Designing a Minibinder against Arsenate Reductase: A Walk through the Mutants

Target, arsenate reductase: MSITIYHNPACGTSRNVLALIRNSGEEPRVVEYLRTPPTRDELVDLIRRMGIGARGLLREKGTPYAELGLGDPGRTEDELIDAMMRHPILINRPIVVTPLGVKLCRPSETVLDILPTPQQGAFSKEGGEQVVDARGRRVIPENPA
Starting binder, 81 residues: QSIDYNKSYYKDDSPLDMIQLRDKNGFVKYEYEAEELKSLDLQKVKDIAEKKGYSLWVWNKNTDKSVKMTFDEYVEELKKQ

A model of the two together, with the target as the first chain:
Amino acid sequence: MSITIYHNPACGTSRNVLALIRNSGEEPRVVEYLRTPPTRDELVDLIRRMGIGARGLLREKGTPYAELGLGDPGRTEDELIDAMMRHPILINRPIVVTPLGVKLCRPSETVLDILPTPQQGAFSKEGGEQVVDARGRRVIPENPA
Amino acid sequence: QSIDYNKSYYKDDSPLDMIQLRDKNGFVKYEYEAEELKSLDLQKVKDIAEKKGYSLWVWNKNTDKSVKMTFDEYVEELKKQ
């Protein structure tokens, strides 16, 4: 079973997704894309498989997004991808690849849509929000925030 | 007098929608965004920062900039939202 996570260990969302993958009994291949970026061809393939376009993958906050003028709707797909290659911090996270699909897992619990194995027990996010109950079932929040 | 860091002050449409803990060299070690901030136990984040000697930086989406703050300053800014 091959699962890959494009991971930023500083990012709370990314840490929660990694923990959810592990709570299914799977050990993913962890790619710290800020240190070892995907190749351009790999990034293009990820974007195509996620189905969200390059703009859907761009990270704004804490990046040079504004300085680079990436908000301009006239920027082409290739220009946005080139910017991500030059500045990997612009790549939003985490991206998860499983046999079931490729997804930008924001919020973290959306990784459950593409995990091939069930959760092994209860899971709560680092902030305390419960996502999976003791029976391994996804929790539907009674009063969603 | 004292701030209750276990109480949530974050509101959904706050322009202060990301915080970071940075080490002494400026590297981001912890980062929390809007989806985490509503349920975030700020006391735990403060404890990490104090234990590791990390600084708190707060993003403001209206200015596209992060500003270094104390935790007290951050909560006071959140209350203004």
């Amino acid at each position: 079973m091959s699962i890959t996570i494009y991971h930023n260990p500083a990012c709370g969302t990314s840490r929660n997704v990694l923990a959810l993958i592990r709570n299914s009994g799977e050990e993913p291949r962890v790619v710290e894309y800020l240190r070892t970026p995907p190749t351009r061809d790999e990034l293009v393939d990820l974007i195509r498989r996620m189905g969200i376009g390059a703009r859907g993958l761009l990270r704004e906050k804490g990046t040079p997004y504004a300085e680079l003028g990436l908000g301009d709707p006239g920027r082409t797909e290739d220009e946005l991808i080139d910017a991500m290659m030059r500045h990997p911090i612009l790549i939003n996270r985490p991206i998860v690849v499983t046999p079931l699909g490729v997804k930008l897992c924001r919020p973290s619990e959306t990784v459950l849509d593409i995990l091939p194995t069930p959760q092994q027990g209860a899971f709560s996010k680092e902030g305390g929000e419960q996502v999976v109950d003791a029976r391994g079932r996804r929790v539907i929040p009674e009063n969603p925030a | 007098q004292s701030i209750d860091y276990n109480k949530s002050y974050y509101k959904d449409d706050s322009p202060l929608d990301m915080i970071q803990l940075r080490d002494k060299n400026g590297f981001v070690k912890y980062e929390y965004e809007a989806e985490e901030l509503k349920s975030l136990d700020l006391q735990k984040v403060k404890d990490i920062a104090e234990k590791k000697g990390y600084s708190l930086w707060v993003w403001n989406k209206n200015t596209d900039k992060s500003v270094k703050m104390t935790f007290d300053e951050y909560v006071e800014e959140l209350k203004k939202q």

Arsenate reductase is an enzyme that reduces arsenate to arsenite. The structures below, and the verdicts on every sequence change, come from a structure prediction model's view of the interface; nothing here has been measured.

The site on the target is rich in positive charge. Arg15, Arg59, Lys61, Arg93, Arg106 and Lys125 all belong to it, alongside the small residues Ala10, Gly12 and Thr13 and a few acids, among them Glu60 and Glu109. The starting binder meets this surface largely with acids. On its first strand, Asp17 forms a salt bridge with target Lys61, a backbone hydrogen bond to it and packing against it, and Met18 packs there too. On the second strand, Tyr30 packs against Arg15, Glu31 forms salt bridges with Arg59 and Arg93 while its backbone pairs with the backbones of Ala10 and Gly12, and Glu33 forms salt bridges with Lys61, Arg93 and Arg106. At the start of the first helix, Glu35 hydrogen-bonds to Thr13 and packs on Pro107, while the Glu36 side chain hydrogen-bonds to both the side chain and the backbone of Thr13. Trp59, on the third strand, covers Lys61 and Gly62.

Each mutant below is built on the parent, meaning the best design so far. Its substitutions are carried forward only if it becomes the new parent.

1. The first mutant carries a single substitution, N62K, in a binder loop. It is predicted to be harmless, about level with the parent, which stays in place. Asn62 has no steady contact with the target, and neither does Lys62. The one new contact is elsewhere, where binder Ser39 now packs against target Gly127. A position that faces away from the partner can often change without much consequence, and that is probably the case here.

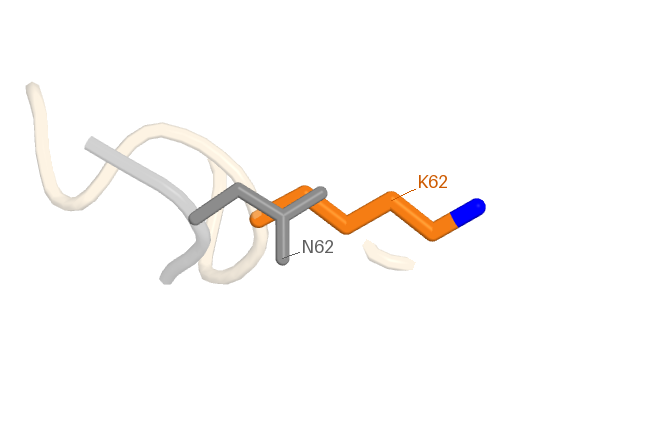
Close-up of N62K, with the old side chain in gray, the new one in orange and target residues in blue; no target residue is close enough to be drawn. Throughout, dashed lines are the polar contacts of just the one model drawn; the discussion ignores those that don't recur across predictions.

2. The next mutant is D17Y/K29Y/E36T, with changes on two strands and the first helix. By the model it is far less likely to bind, and the parent is kept. In the parent, Asp17 holds Lys61 by charge, Glu36 hydrogen-bonds to Thr13, and Lys29 only grazes Pro9 and Ala10. The mutant has no reliable predicted pose, so its new contacts cannot be read. Two acids are lost at once, which plausibly weakens the match to a basic site, but the three substitutions cannot be told apart.

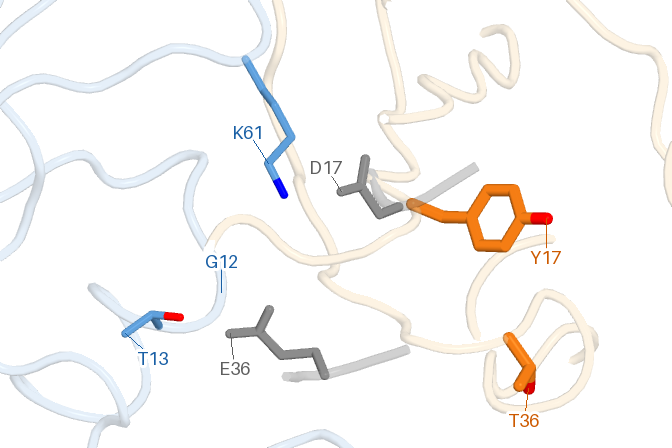
Close-up of D17Y and E36T laid onto the parent's pose, with target residues Gly12, Thr13 and Lys61.

3. This mutant is E33D/K51E/S66M, and it is expected to reduce affinity greatly, so the parent remains. Lys51 and Ser66 have no steady contact with the target. Glu33 is the one at the interface, in salt bridges with Lys61, Arg93 and Arg106. Aspartate keeps the negative charge on a shorter side chain, which may not serve three basic partners as well. That is only an inference, since the predicted complex is too uncertain to show what Asp33 does and the other two changes came with it.

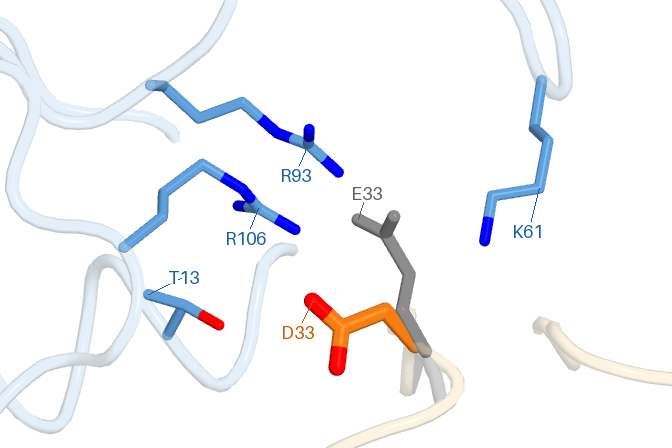
Close-up of E33D laid onto the parent's pose, with target residues Thr13, Lys61, Arg93 and Arg106.

4. D17E/E35D swaps one acid for another at two interface positions. The pair is predicted to be very harmful, and the parent stands. Asp17 is the partner of Lys61, while Glu35 hydrogen-bonds to Thr13 and packs on Pro107. Both positions keep their negative charge, so charge alone does not account for the result; side-chain length, longer at 17 and shorter at 35, may matter. Without a dependable pose for the mutant, neither substitution can be singled out.

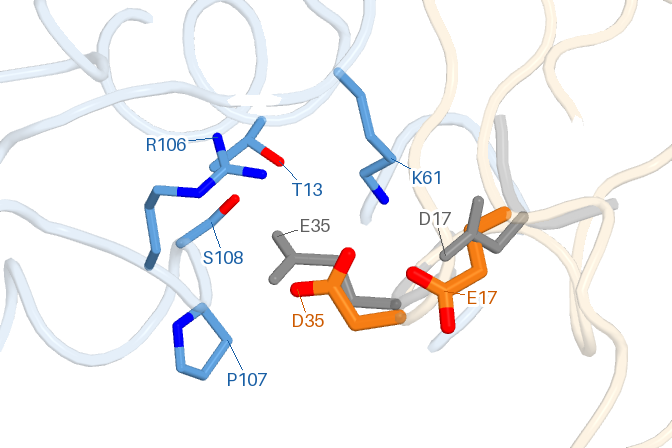
Close-up of D17E and E35D laid onto the parent's pose, with target residues Thr13, Lys61, Arg106, Pro107 and Ser108.

5. V28L changes one loop residue that sits just before the second strand. The mutant is less likely to bind, by the model, and is not carried forward. Val28 makes only slight contact with target Ala10, whereas Leu28 packs against it properly. More contact therefore comes with a poorer prediction, a useful warning against judging a substitution by its contacts alone. The bulkier side chain may be a tight fit here, though the contacts themselves do not show it.

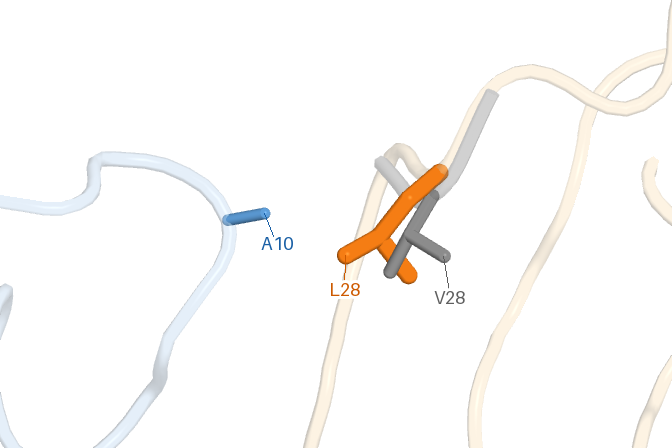
Close-up of V28L beside target residue Ala10.

6. E31L/Y32K alters two neighbors on the second strand. A large loss of affinity is expected, and the parent is unchanged. Glu31 forms salt bridges with Arg59 and Arg93, and its backbone pairs with Ala10 and Gly12. Tyr32 lightly touches Arg15 and Glu126. Leucine has no charge to offer the two arginines, and Lys32 brings a positive charge near Arg15, so both changes plausibly work against the site. The mutant's own pose is too unsure to confirm this or to divide the blame.

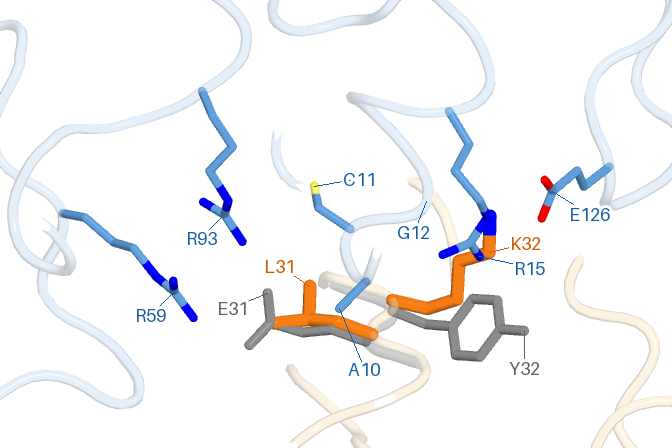
Close-up of E31L and Y32K laid onto the parent's pose, with target residues including Ala10, Gly12, Arg15, Arg59, Arg93 and Glu126.

7. In D17S/K29M/E31D, three strand residues change together. The combination is predicted to be harmful, though not as severely as the previous one, and the parent is retained. Serine at 17 gives up the charge that pairs with Lys61. Aspartate at 31 keeps its charge on a shorter side chain, and Met29 replaces a lysine that only brushes Pro9 and Ala10. Losing the acid at 17 is a reasonable suspect, but no confident placement of the mutant is available, and the effects stay entangled.

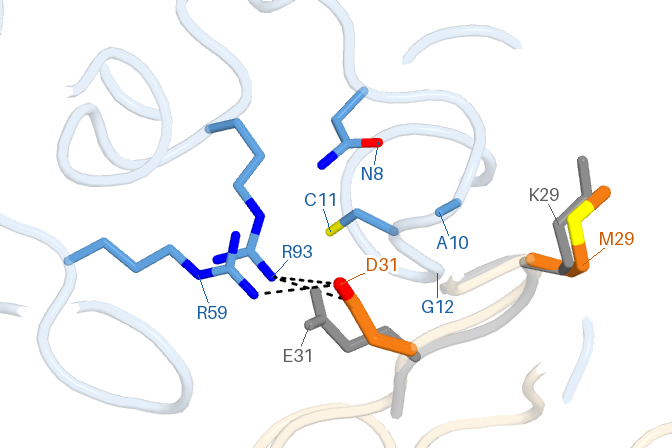
Close-up of K29M and E31D, with target residues including Asn8, Ala10, Gly12, Arg59 and Arg93.

8. E35Q is a single substitution at the start of the first helix. It makes the mutant less likely to bind, by the model, so Glu35 stays. The listed contacts are the same before and after: Gln35, like Glu35, hydrogen-bonds to Thr13 and packs on Pro107. What changes is the charge, since glutamine is nearly the same size as glutamate but neutral. A negative charge is probably worth something at this position, beyond what the hydrogen bond and packing supply.

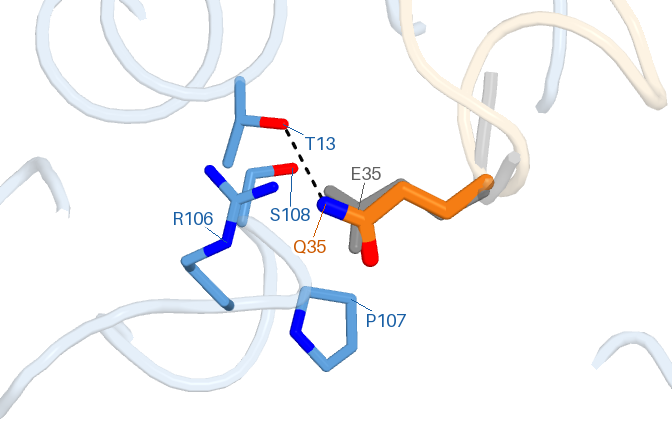
Close-up of E35Q, with target residues Thr13, Arg106, Pro107 and Ser108.

9. S8N/F27E changes two loop residues. The mutant is predicted to be helpful and becomes the new parent, so Asn8 and Glu27 are carried forward. None of the four side chains, old or new, has a steady contact with the target, so the contacts do not explain the gain. Replacing a greasy phenylalanine with an acid might suit a binder facing a basic site, even at a distance. Nothing separates the two substitutions, however, and either could be responsible.

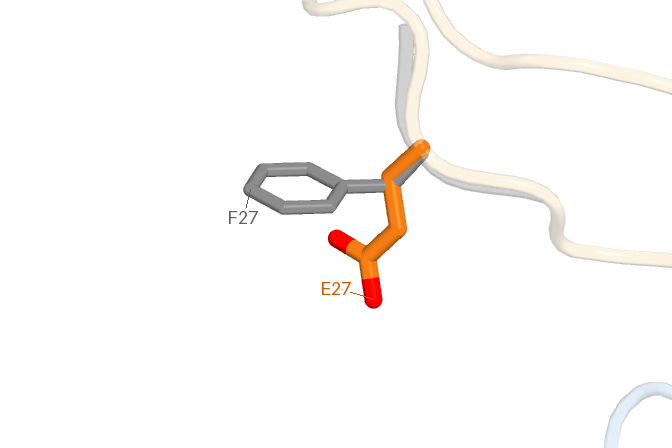
Close-up of F27E; no target residue is close enough to be drawn.

10. D12E/E31S, built on the new parent, is far less likely to bind, by the model, and is set aside. Position 12 is a minor contact: Asp12 just reaches target Ala145, and Glu12 has no steady contact at all. Position 31 changes more. Ser31 keeps the backbone pairing with Ala10 and Gly12 but loses the salt bridges with Arg59 and Arg93 and the packing on Cys11. The likely lesson is that the backbone pairing does not make up for the missing acid, although D12E is also present.

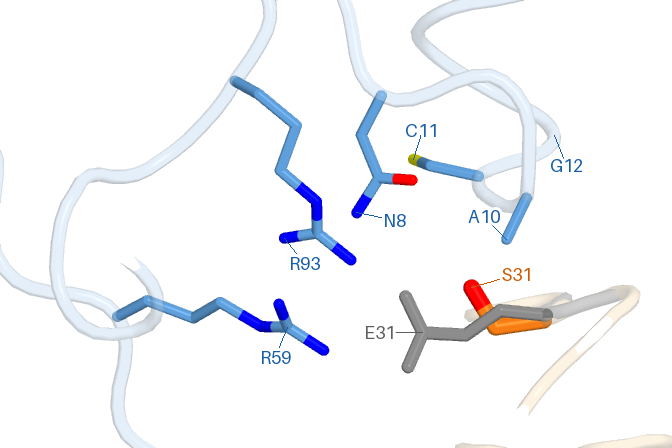
Close-up of E31S, with target residues Asn8, Ala10, Cys11, Gly12, Arg59 and Arg93.

11. V28F returns to the loop position next to Ala10. It is predicted to be strongly harmful, and the parent keeps its valine. Phe28 touches Ala10 only lightly, as Val28 does, and Glu31 now packs on Ala10 as well. No important contact is listed as lost, so the size of the drop is not explained by the contacts. Leucine and phenylalanine are both larger than valine, and both do worse here, which suggests that there is little tolerance for added bulk.

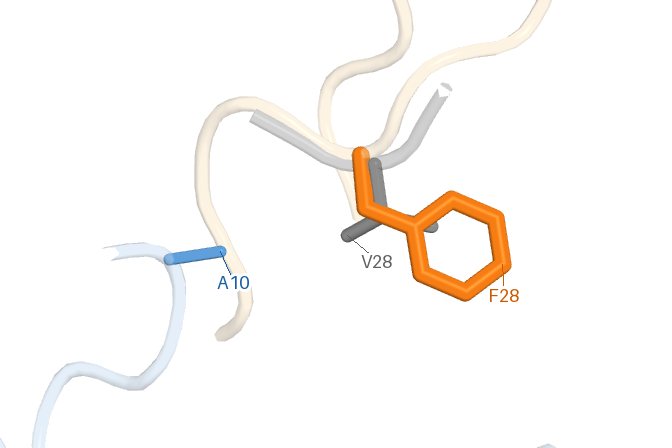
Close-up of V28F beside target residue Ala10.

12. K29W places a large aromatic residue on the second strand. The substitution is expected to enhance affinity, and Trp29 joins the new parent. Its direct contact is modest: Lys29 grazes Pro9 and Ala10, and Trp29 grazes only Ala10. The clearer change is at Glu31, which gains a hydrogen bond to target Asn8 while keeping its other roles. The benefit may therefore be partly indirect. Because this is a single substitution, the predicted gain belongs to it, even if the mechanism remains uncertain.

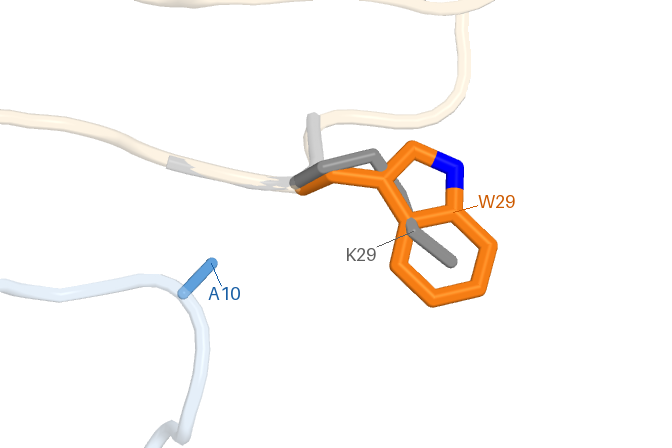
Close-up of K29W beside target residue Ala10.

13. D12P/E35D/D64K combines a loop, a helix and a fourth-strand position. The mutant is more likely to bind, by the model, and all three substitutions enter the new parent. Pro12, like Asp12 in this parent, has no steady contact. Asp35 gives up hydrogen bonds to Thr13 and Ser108 and packing on Pro107, Ser108 and Lys125, but keeps its salt bridge with Lys125; it also lies near the like-charged Glu109 and Glu129. Lys64 makes a new salt bridge with target Glu60, where the old aspartate made no steady contact. That opposite-charge pairing is the most readable improvement, but the three effects are not separated.

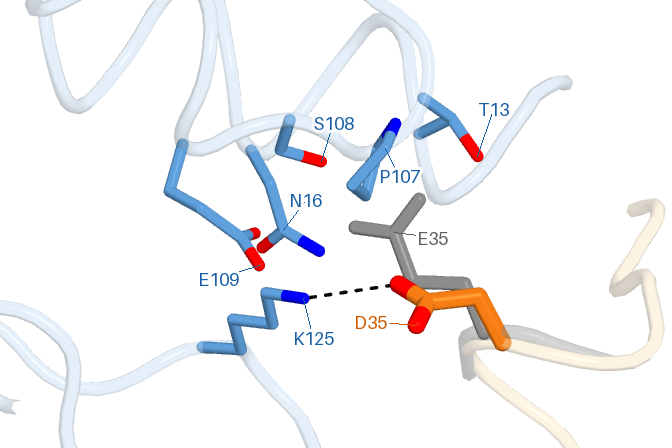
Close-up of E35D, with target residues Thr13, Asn16, Pro107, Ser108, Glu109 and Lys125.

14. Y30H/E31D/E36Q changes three interface residues. Predicted affinity falls sharply, and the parent holds. His30 loses the light touch on Arg15 that Tyr30 has. Asp31 keeps the salt bridges with Arg59 and Arg93 and the packing on Cys11, but loses the hydrogen bond to Asn8 and the backbone pairing with Gly12. Gln36 still packs on Gly12, yet no longer hydrogen-bonds to Thr13. Elsewhere, Glu33 lets go of Lys61. Several polar contacts disappear together, which probably contributes, but no one substitution can be held responsible.

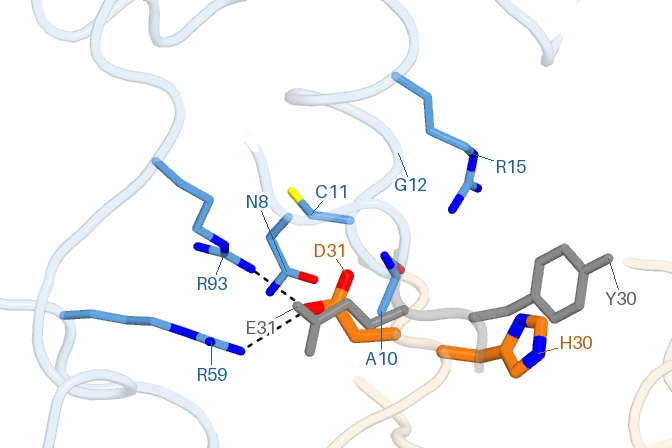
Close-up of Y30H and E31D, with target residues including Asn8, Ala10, Gly12, Arg15, Arg59 and Arg93.

15. E33G/D35S/E36L replaces three acids with uncharged residues. The mutant is predicted to be very harmful, and none of its changes is kept. In the parent, Glu33 forms salt bridges with Lys61, Arg93 and Arg106, Asp35 forms one with Lys125, and Glu36 hydrogen-bonds to Thr13. Removing three negative charges from a binder for a basic surface is a plausible cause. The predicted pose is not firm enough to describe the new side chains, or to rank the three losses.

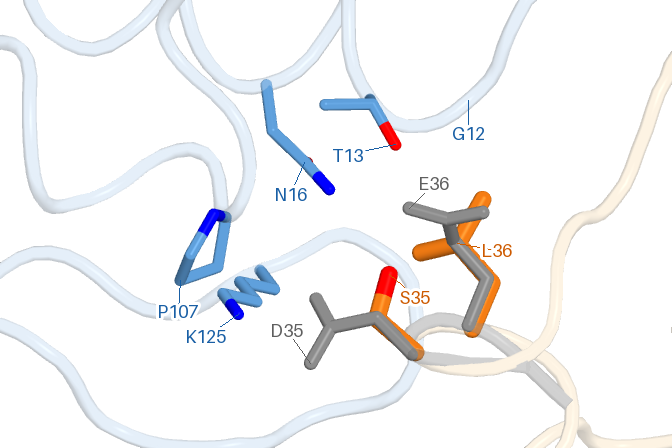
Close-up of D35S and E36L laid onto the parent's pose, with target residues Gly12, Thr13, Asn16, Pro107 and Lys125.

16. E36R isolates position 36 and reverses its charge. By the model, binding becomes far less likely, so Glu36 stays. The side chain no longer hydrogen-bonds to Thr13; Arg36 instead packs on target Arg15, a like charge. The whole pose shifts. Asp17 stops packing on Lys61, and Glu31 loses its backbone pairing with Ala10 and its packing on Cys11. New contacts appear, including Gln20 with the backbone of Gly62 and a salt bridge from Glu27 to Arg35, but they do not rescue the prediction. Charge repulsion is a likely contributor.

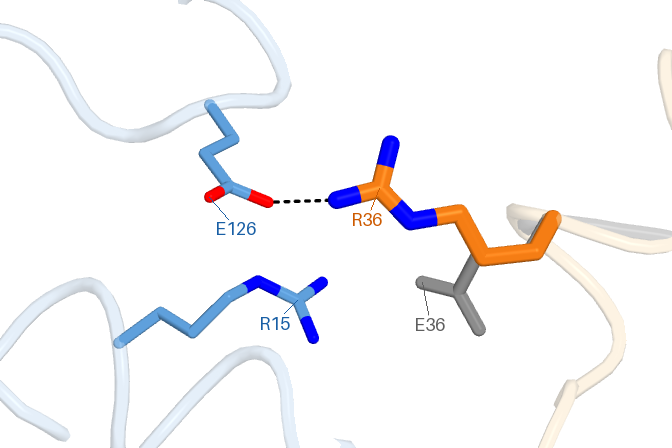
Close-up of E36R, the old binder laid onto the new pose, with target residues Arg15 and Glu126.

17. E36K tests the other common basic residue at the same position. It too is expected to reduce affinity greatly, and the parent is unchanged. Lys36 sits near Arg15 with the same sign of charge and makes none of the Thr13 hydrogen bonds. The pose shifts again, with the same losses at Asp17 and Glu31, while Trp29 moves onto Arg35. Two different basic side chains give a similar picture, which strengthens the inference that positive charge is unwelcome here.

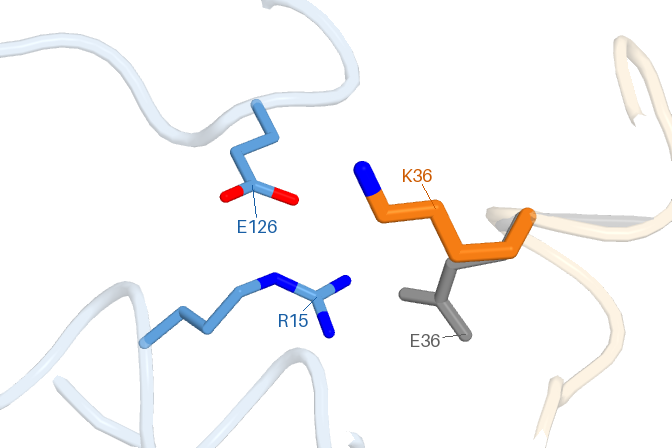
Close-up of E36K, the old binder laid onto the new pose, with target residues Arg15 and Glu126.

18. W29I/D35Q/W59L trims two tryptophans and neutralizes an acid. The mutant is far less likely to bind, by the model, and the parent remains. Ile29 still only brushes Pro9 and Ala10. Gln35 packs on Pro107 but has no salt bridge with Lys125. Leu59 barely meets Gly62, whereas Trp59 packs on both Lys61 and Gly62. Further away, Glu31 loses its hydrogen bond to Asn8, Glu33 its salt bridge with Lys61, and Lys64 its packing on Glu60. Lost aromatic surface and lost charge may both count, in proportions that remain unknown.

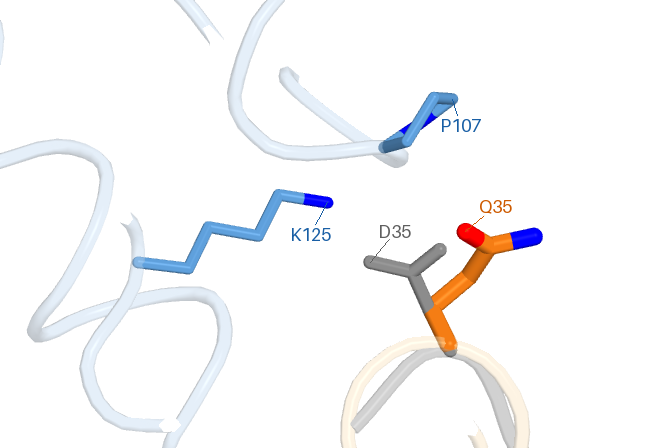
Close-up of D35Q, with target residues Pro107 and Lys125.

The best design overall is therefore the parent set by D12P/E35D/D64K, which also carries S8N/F27E and K29W. The model rates it far more likely to bind than the starting binder, with a confident predicted interface.

Final binder: QSIDYNKNYYKPDSPLDMIQLRDKNGEVWYEYEADELKSLDLQKVKDIAEKKGYSLWVWNKNTKKSVKMTFDEYVEELKKQ

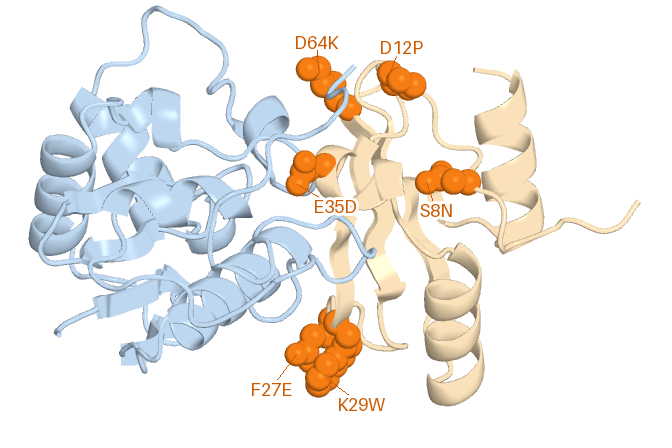
The whole final complex, with the target in pale blue, the binder in pale orange, and side chains that differ from the start shown as orange spheres.

What this target wants from a binder, as far as the predictions go, is a set of well-placed acids. Position 36 has the firmest evidence. Glutamate there hydrogen-bonds to Thr13, and both basic replacements, each tried alone, are strongly disfavored; threonine, glutamine and leucine also appear only in failing combinations. At position 31, the predictions favor glutamate, which reaches Arg59 and Arg93 while its backbone pairs with the target. Leucine, serine and aspartate all do worse there, though always in company with other changes. Glutamate at 33 and aspartate at 17 look valuable for the same reason, with the same reservation.

Position 35 favors an acid. Glutamine alone is predicted to be harmful, while aspartate appears in one failing combination and one successful one, so its preference over glutamate is unproven. Opposite charge also seems to suit position 64, where lysine meets the acidic Glu60, although that change was never tested by itself.

Size and shape matter in a few places. The predictions favor a compact valine at 28 and tryptophan at 29, and they are consistent with keeping tryptophan at 59, which covers Lys61 and Gly62. Substitutions away from the contact surface can be neutral, as at 62, or part of a gain, as at 8 and 27. The main things to avoid are basic residues facing Arg15, extra bulk beside Ala10, and the removal of several interface acids at once.